Researcher: How does an antibody grip a patch crowded with carboxylates, which are costly to strip of water? The site lies on the helices and loops of arsenate reductase ArsC from a Chloroflexota bacterium, and the binder is an Fv.

The target sequence: MTAVATAPARILVLCTGNSCRSIMAEALFRELGDGRVVVQSAGSAPAGRINPRTEQVLDEAGIDHGWARSKSMSEFLDRQFDHVITVCDNAAEACPVFPGPAIRTHWSIPDPALATGAEEEQLVVYRSAMADLRGRIADFLARLDG

The starting binder: VH: EVQLQESGPSLVKPSQTLSLTCSVTGDLIPLLGWSWIRKFPGNKLEYMGYINVLGKIEYHPSLKSRISITRDTSKNQYYLQLNSVTTEDTATYYCARFSGFYWGQGTSVTVSS VL: DIVLTQSPATLSVTPGDSVSLSCRASQSVGYKLHWYQQKSHESPRLLIKYDDILNSGIPSRFSGSGSGTDFTLSINSVETEDFGMYFCQQSKDKPLTFGGGTKLEIK

A model of the two together, with the target as the first chain:
Amino acid sequence: MTAVATAPARILVLCTGNSCRSIMAEALFRELGDGRVVVQSAGSAPAGRINPRTEQVLDEAGIDHGWARSKSMSEFLDRQFDHVITVCDNAAEACPVFPGPAIRTHWSIPDPALATGAEEEQLVVYRSAMADLRGRIADFLARLDG
Amino acid sequence: EVQLQESGPSLVKPSQTLSLTCSVTGDLIPLLGWSWIRKFPGNKLEYMGYINVLGKIEYHPSLKSRISITRDTSKNQYYLQLNSVTTEDTATYYCARFSGFYWGQGTSVTVSS
Amino acid sequence: DIVLTQSPATLSVTPGDSVSLSCRASQSVGYKLHWYQQKSHESPRLLIKYDDILNSGIPSRFSGSGSGTDFTLSINSVETEDFGMYFCQQSKDKPLTFGGGTKLEIK
Repeated sequence: MTAVATAPARILVLCTGNSCRSIMAEALFRELGDGRVVVQSAGSAPAGRINPRTEQVLDEAGIDHGWARSKSMSEFLDRQFDHVITVCDNAAEACPVFPGPAIRTHWSIPDPALATGAEEEQLVVYRSAMADLRGRIADFLARLDG
Repeated sequence: EVQLQESGPSLVKPSQTLSLTCSVTGDLIPLLGWSWIRKFPGNKLEYMGYINVLGKIEYHPSLKSRISITRDTSKNQYYLQLNSVTTEDTATYYCARFSGFYWGQGTSVTVSS
Repeated sequence: DIVLTQSPATLSVTPGDSVSLSCRASQSVGYKLHWYQQKSHESPRLLIKYDDILNSGIPSRFSGSGSGTDFTLSINSVETEDFGMYFCQQSKDKPLTFGGGTKLEIK
């Protein structure tokens, strides 16, 4: 006898550019979700492409992102979500606001695209952002189970 | 600095299992993916497969029925097993960080009776 | 599978010449195209990542260009240590694939 499957939670992850943090988050949700979530990401001012350092950090971790593109949140205004997660730094930028009744979560994460210095120093900042997101996503998914 | 070193037999008989170890040294690295790549005589390179930071594994479709990649994070090692080898599996085998941005020295494996 | 076709198969040059090596993909790989050098008895060494980003520690005489399906590795003023094999590699789609290589040799 198979258990009755619950419908996956519908998640929208927002940042400004949809080129770094929210792309990392979408990729991590896809890898860790194991059928429990359906995730999309978007930006309030999309960059139009994914940052190459974001792609490198995902590639280094062996995390698939071939589906990824930078998208406007306007593409999702007619969709319903159970959760809307913003992954932006309120102290340094205007975080997007998405309308509707979804449960809202905010993860304050500095924009790694602002990193300066040598490539290796910049990549450390991108890796740190991804590690932070991984921890938050793991905790989020654990609460869905509970 | 990250360093990768392959170890295992240099000669394996047909139909046997090839087993290789990649030892990773450096202050590292549970957040990275790791791959096995081989170079055939004639300089053809082939990704064999990899294991990602979350333990998820992907194999080249042509090898899927006979390849196994595993890891032991406590020893900071990962492993290749290739079952039922033939002379066509003769190659230099490399361990590599994810897609090949860092490579081990390579180990030459001959499959011969 | 994405097939990468490198040309020419062999390129014979004199040190000081400037050269270009071609890699053509059977379908678009965007900018997820990387270049490696392999000298005799050595492991491959990453030169260029993501089309045109020079890897740390690689001399500036190396550069990458192109996009989509057609990519070029350029070497300005070839030095004696540059002779060897050059491979392109794509990371857009699985399985990850390499080109057949170009041998750069002394004329």

Modeller: Every structure and outcome here is a computational prediction, with no assay behind it. HC and LC mark the binder's heavy and light chains, each numbered sequentially. Each step is compared with the template, the best design so far.

Researcher: Take aspartate in place of HC Leu32 (CDR-H1), glutamine in place of HC Asn52 (CDR-H2) and asparagine in place of LC Ser56 (CDR-L2). Harmful or helpful?

Modeller: Very harmful, by prediction, so the template stands. In it, Leu32 rests against target Glu60, Asn52 hydrogen-bonds to target Glu31 and the Gly62 backbone, and Ser56 grazes target Glu119. The variant cannot be placed reliably. Aspartate may repel Glu60, but no single change can be blamed.

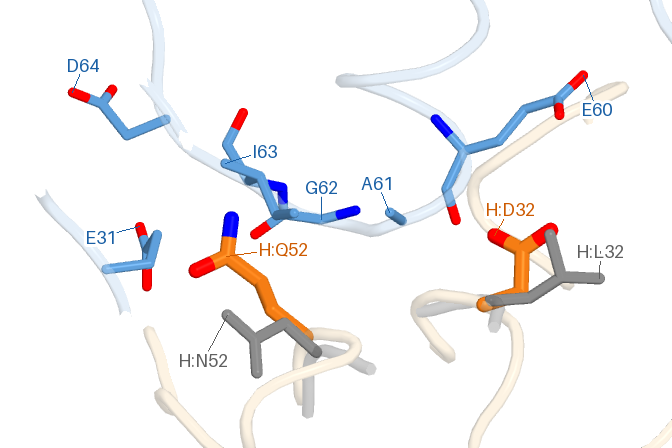
HC Asp32 and Gln52, laid onto the earlier pose near target Glu31, Glu60 and Gly62, with old side chains gray, new ones orange and the target blue. These views use one predicted model apiece and draw its polar contacts as dashes; the text counts only contacts that most of the models share.

Researcher: Which way does binding move with glycine in place of LC Ser56?

Modeller: Predicted binding stays level, and serine remains. Either residue only brushes target Glu119, so the hydroxyl seems dispensable.

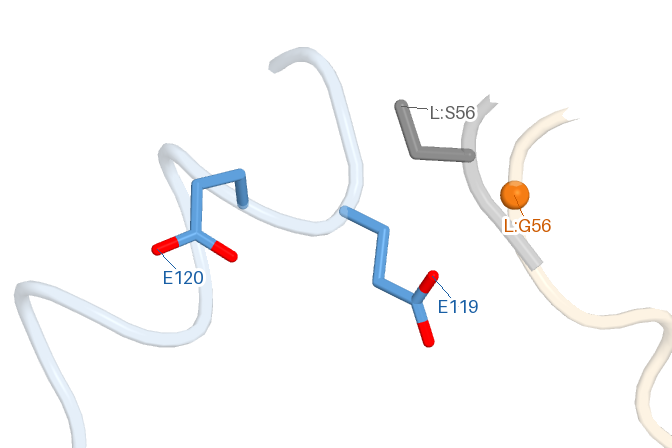
Glycine in place of LC Ser56, near target Glu119 and Glu120.

Researcher: Is tryptophan in place of LC Tyr31, in CDR-L1, tighter or looser?

Modeller: Neither, as modelled, so tyrosine stays. Both rings lie against target Glu55 and hydrogen-bond to it. Tryptophan trades a bond to the target's Ile50 backbone for contact with Pro52, apparently an even exchange.

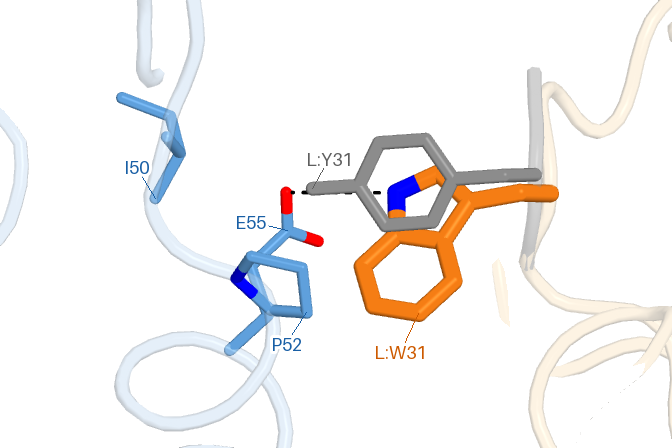
Tryptophan in place of LC Tyr31, with target Ile50, Pro52 and Glu55.

Researcher: What is the verdict on tyrosine in place of HC Leu31, in CDR-H1?

Modeller: Neutral in the prediction, and not kept. Leucine has no lasting contact, and tyrosine just skims target Arg134, probably too lightly to matter.

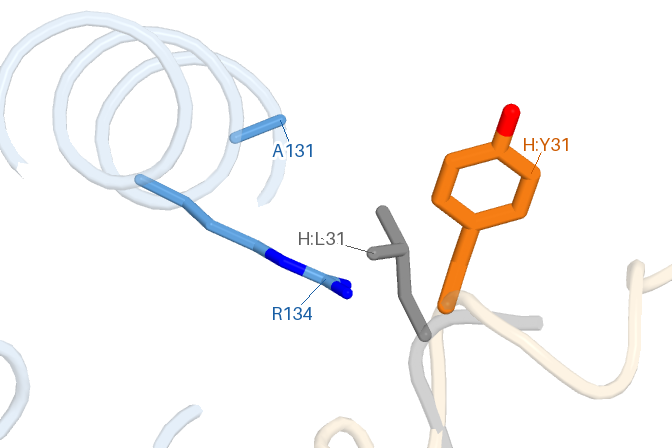
Tyrosine in place of HC Leu31, near target Ala131 and Arg134.

Researcher: Does phenylalanine in place of HC Leu32 harm or help?

Modeller: It is predicted to help, and enters the template. Leucine lies against target Glu60, while the ring also reaches Arg127. A flat aromatic face plausibly suits arginine's guanidinium group and covers more surface without adding charge.

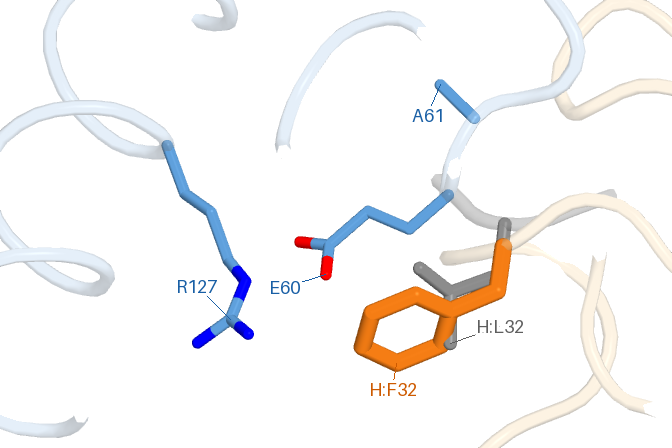
Phenylalanine in place of HC Leu32, with target Glu60 and Arg127.

Researcher: In which direction does threonine in place of HC Asn52 take binding?

Modeller: Downward, by prediction, so asparagine stays. Threonine still touches target Gly62 but loses the hydrogen bonds to its backbone and to Glu31, and HC Val53 slips off target Ile63. The shorter side chain probably cannot reach the amide's partners.

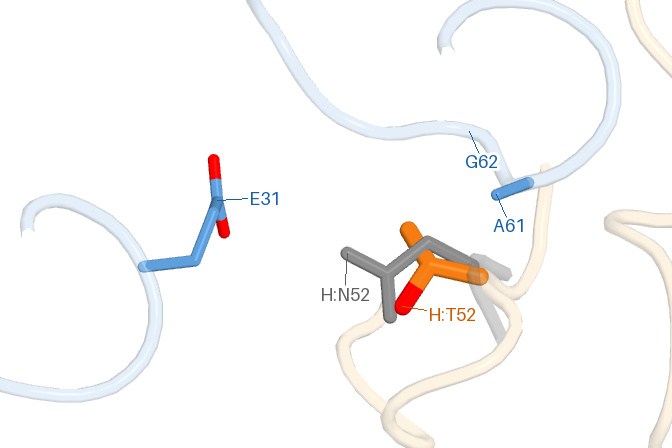
Threonine in place of HC Asn52, with target Glu31 and Gly62.

Researcher: Tighter or looser with methionine in place of HC Phe98, in CDR-H3?

Modeller: Tighter, as computed, and this becomes the template. Phenylalanine sits against target Asp59 and Gly62, methionine against Glu60 and Gly62. A flexible chain may follow this surface better, though the contacts hardly explain the gain, since HC Phe101 and LC Lys49 lose contacts with target Gln56.

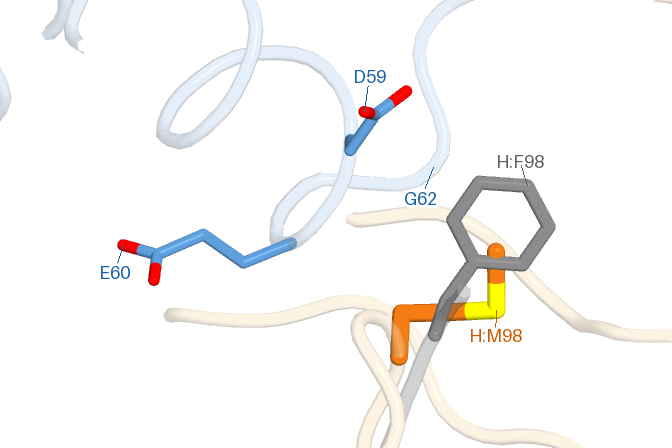
Methionine in place of HC Phe98, with target Asp59, Glu60 and Gly62.

Researcher: How do you judge arginine in place of LC Lys94, in CDR-L3?

Modeller: Predicted binding is flat, and lysine remains. Both touch target Asp64, and arginine adds a salt bridge, while other hydrogen bonds come and go. The ion pair may barely repay the water it displaces.

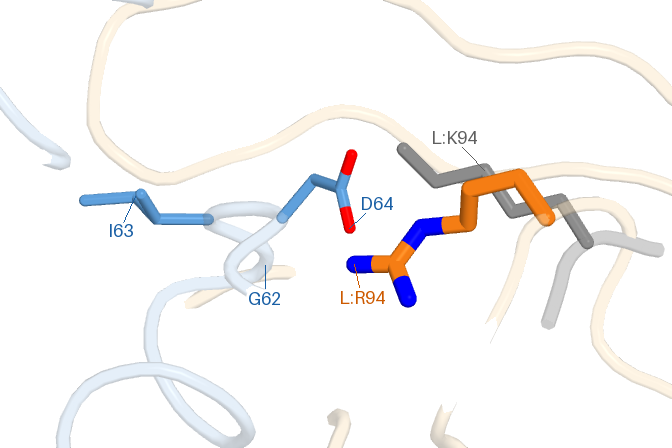
Arginine in place of LC Lys94, near target Asp64.

Researcher: Consider isoleucine in place of HC Val53 (CDR-H2), threonine in place of LC Ile53 (CDR-L2) and asparagine in place of LC Ser91 (CDR-L3). Harmful or helpful?

Modeller: Helpful, by prediction, and all three join the template. HC Ile53 keeps valine's backbone bond to target Ala61 and its contact with Ala61 and Ile63. LC position 53 has no steady partner either way. Asn91 hydrogen-bonds to target Asp59, which serine scarcely reaches. That bond is a plausible cause, but it is not isolated.

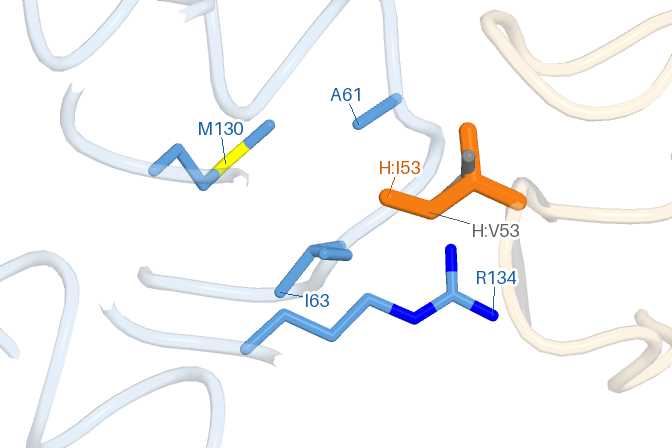
Isoleucine in place of HC Val53, with target Ala61, Ile63, Met130 and Arg134.

Researcher: Where does binding go with asparagine in place of HC Tyr50 and proline in place of HC Lys56, both in CDR-H2, plus histidine in place of LC Tyr50, in CDR-L2?

Modeller: Steeply downward in the prediction, so none is kept. Asn50 bonds to the backbone of target Gly62, which tyrosine leans on, but HC Asn52 loses its bond there. Proline forfeits lysine's salt bridge to target Asp34 and bond to the Glu31 backbone. Histidine gives up tyrosine's contact with target Gln56 and bond to Asp59. HC Arg97 also loses its salt bridge to target Glu60. The damage may be cumulative.

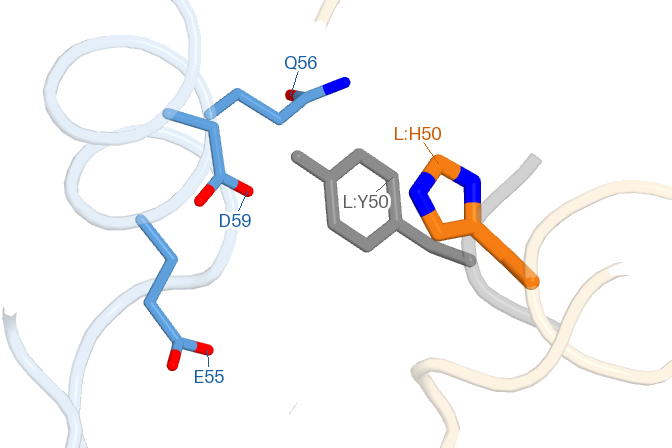
Histidine in place of LC Tyr50, near target Glu55, Gln56 and Asp59.

Researcher: Does leucine in place of LC Lys32, in CDR-L1, bind more tightly or loosely?

Modeller: More loosely, as modelled, so lysine stays. It forms salt bridges with target Glu55 and Asp59 and hydrogen-bonds to His65, whereas leucine merely touches His65. LC Tyr31 also lets go of Glu55. New CDR-H3 contacts apparently cannot replace a positive charge between these acids.

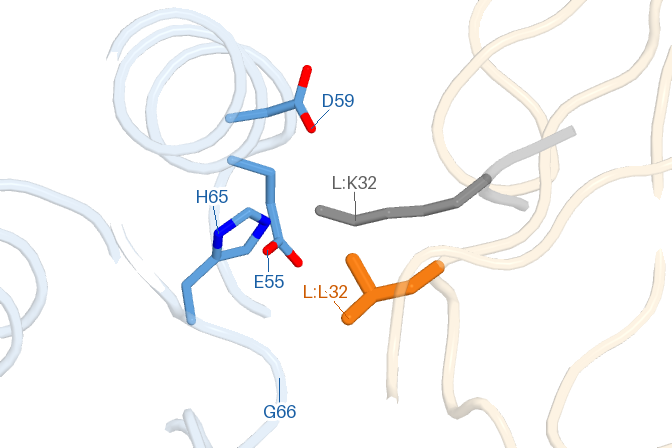
Leucine in place of LC Lys32, with target Glu55, Asp59 and His65.

Researcher: What verdict for leucine in place of HC Phe32 and arginine in place of HC Gly33, both in CDR-H1, with valine in place of HC Arg97, in CDR-H3?

Modeller: Unfavorable, by prediction, and the template holds. Arg33 keeps glycine's backbone bond to target Glu60, adds one to the Asp59 backbone and lies along Glu60 to Gly62. But leucine loses target Arg127, and valine loses the Glu60 salt bridge. Those losses seem to outweigh the gains, even with Arg97's charge gone from beside Arg127.

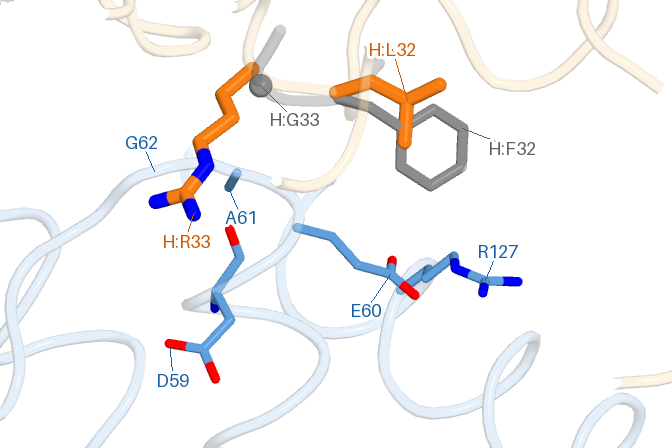
HC Arg33 and Leu32, with target Asp59 to Gly62 and Arg127.

Researcher: Is serine in place of HC Ile53 harmful or helpful?

Modeller: Neither, as computed, and isoleucine remains. Serine loses target Ile63 but keeps the Ala61 contact and backbone bond. The main chain seems to matter more here than the side chain.

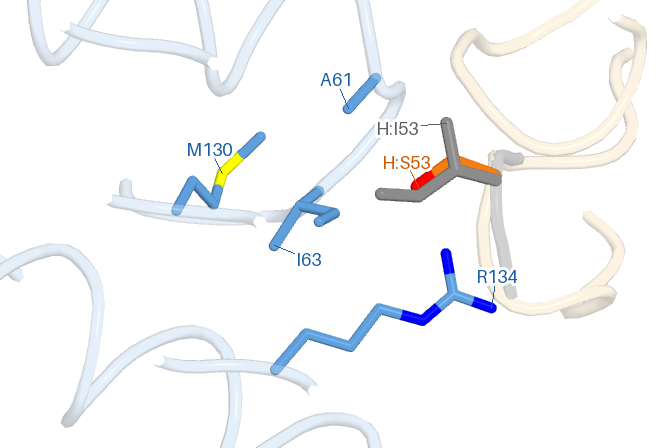
Serine in place of HC Ile53, with target Ala61 and Ile63.

Researcher: Any shift in binding with serine in place of HC Pro30, in CDR-H1?

Modeller: No real shift is predicted, so proline stays. Both are at the fringe, hardly meeting target Arg134. HC Ser99 gains contact with target Glu60 while HC Met98 leaves Gly62, perhaps cancelling out.

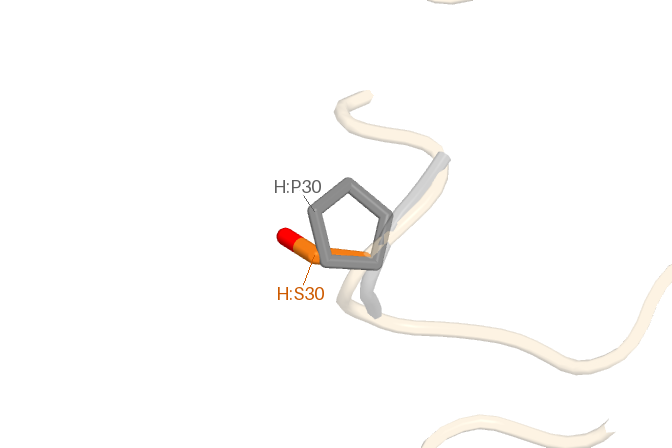
Serine in place of HC Pro30, with no target residue near enough to draw.

Researcher: Take tyrosine in place of HC Phe32, phenylalanine in place of HC Gly33 and, in CDR-H2, serine in place of HC Leu54. Tighter or looser?

Modeller: Looser, by prediction, so the template stands. Tyr32 keeps target Glu60 but misses Arg127. Serine hydrogen-bonds to target Glu31 but abandons leucine's contacts with target Leu32 and Arg134. Phe33 spreads over target Asp59 to Gly62, while HC Arg97 loses its salt bridge. Bulk at position 33 may crowd its neighbors, though it is never tried alone.

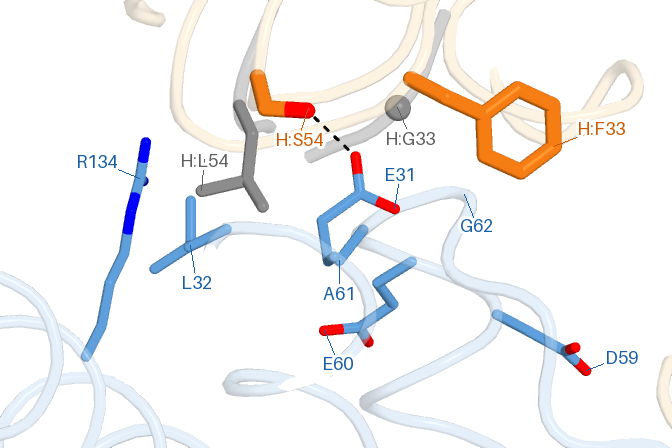
HC Ser54 and Phe33, with target Glu31, Leu32, Asp59 to Gly62 and Arg134.

Researcher: And your verdict on leucine in place of HC Tyr50, serine in place of HC Asn52 and leucine in place of HC Arg97?

Modeller: Unfavorable; expected binding falls, and none is kept. Positions 50 and 52 still touch target Gly62, but asparagine's bond to its backbone goes, as does arginine's salt bridge to Glu60. HC Phe32 also leaves target Arg127. Mere contact seems a poor substitute for polar pairing.

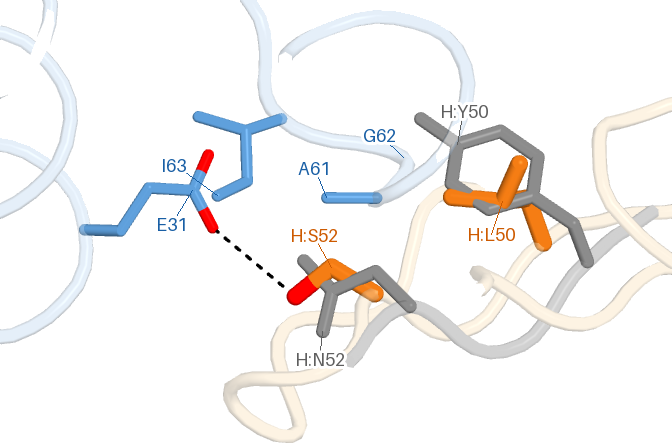
HC Ser52 and Leu50, near target Glu31 and Ala61 to Ile63.

Researcher: Which design comes out best?

Modeller: The template with HC Phe32, Ile53 and Met98 and LC Thr53 and Asn91. It is predicted to bind far better than the start, with a confidently modelled interface.

Its sequence: VH: EVQLQESGPSLVKPSQTLSLTCSVTGDLIPLFGWSWIRKFPGNKLEYMGYINILGKIEYHPSLKSRISITRDTSKNQYYLQLNSVTTEDTATYYCARMSGFYWGQGTSVTVSS VL: DIVLTQSPATLSVTPGDSVSLSCRASQSVGYKLHWYQQKSHESPRLLIKYDDTLNSGIPSRFSGSGSGTDFTLSINSVETEDFGMYFCQQNKDKPLTFGGGTKLEIK

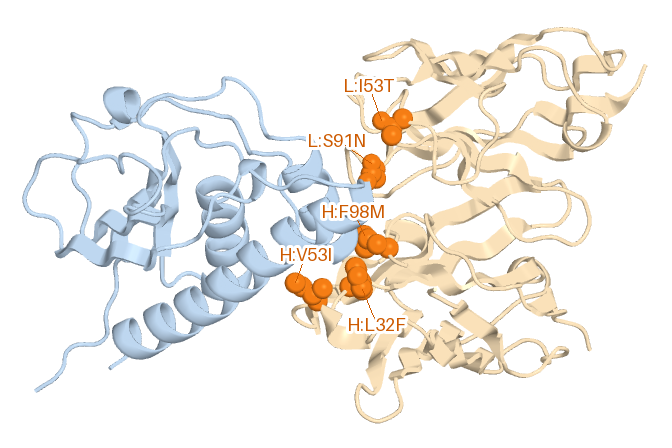
The whole final complex, target pale blue and binder pale orange, with side chains that differ from the start as orange spheres.

Researcher: So what does this target want from a binder?

Modeller: The predictions favor positive charges and hydrogen-bond donors aimed at its central acids: LC Lys32 between target Glu55 and Asp59, supported by LC Tyr31, Tyr50 and Asn91. They favor HC Phe32 across target Glu60 and Arg127, flexible HC Met98 against Glu60 and Gly62, and the HC Asn52 amide at the Gly62 backbone. The backbones of HC 33 and 53 pair with target Glu60 and Ala61.

On evidence from combined changes only, they also favor keeping HC Arg97 for target Glu60, HC Lys56 for Asp34 and HC Leu54 for Leu32 and Arg134, and avoiding an acid at HC 32 or bulk at HC 33. The changes at HC 30 and 31 and LC 56 and 94 offer little. The clearest things to avoid are shortening HC Asn52 and putting a hydrophobic side chain in place of LC Lys32.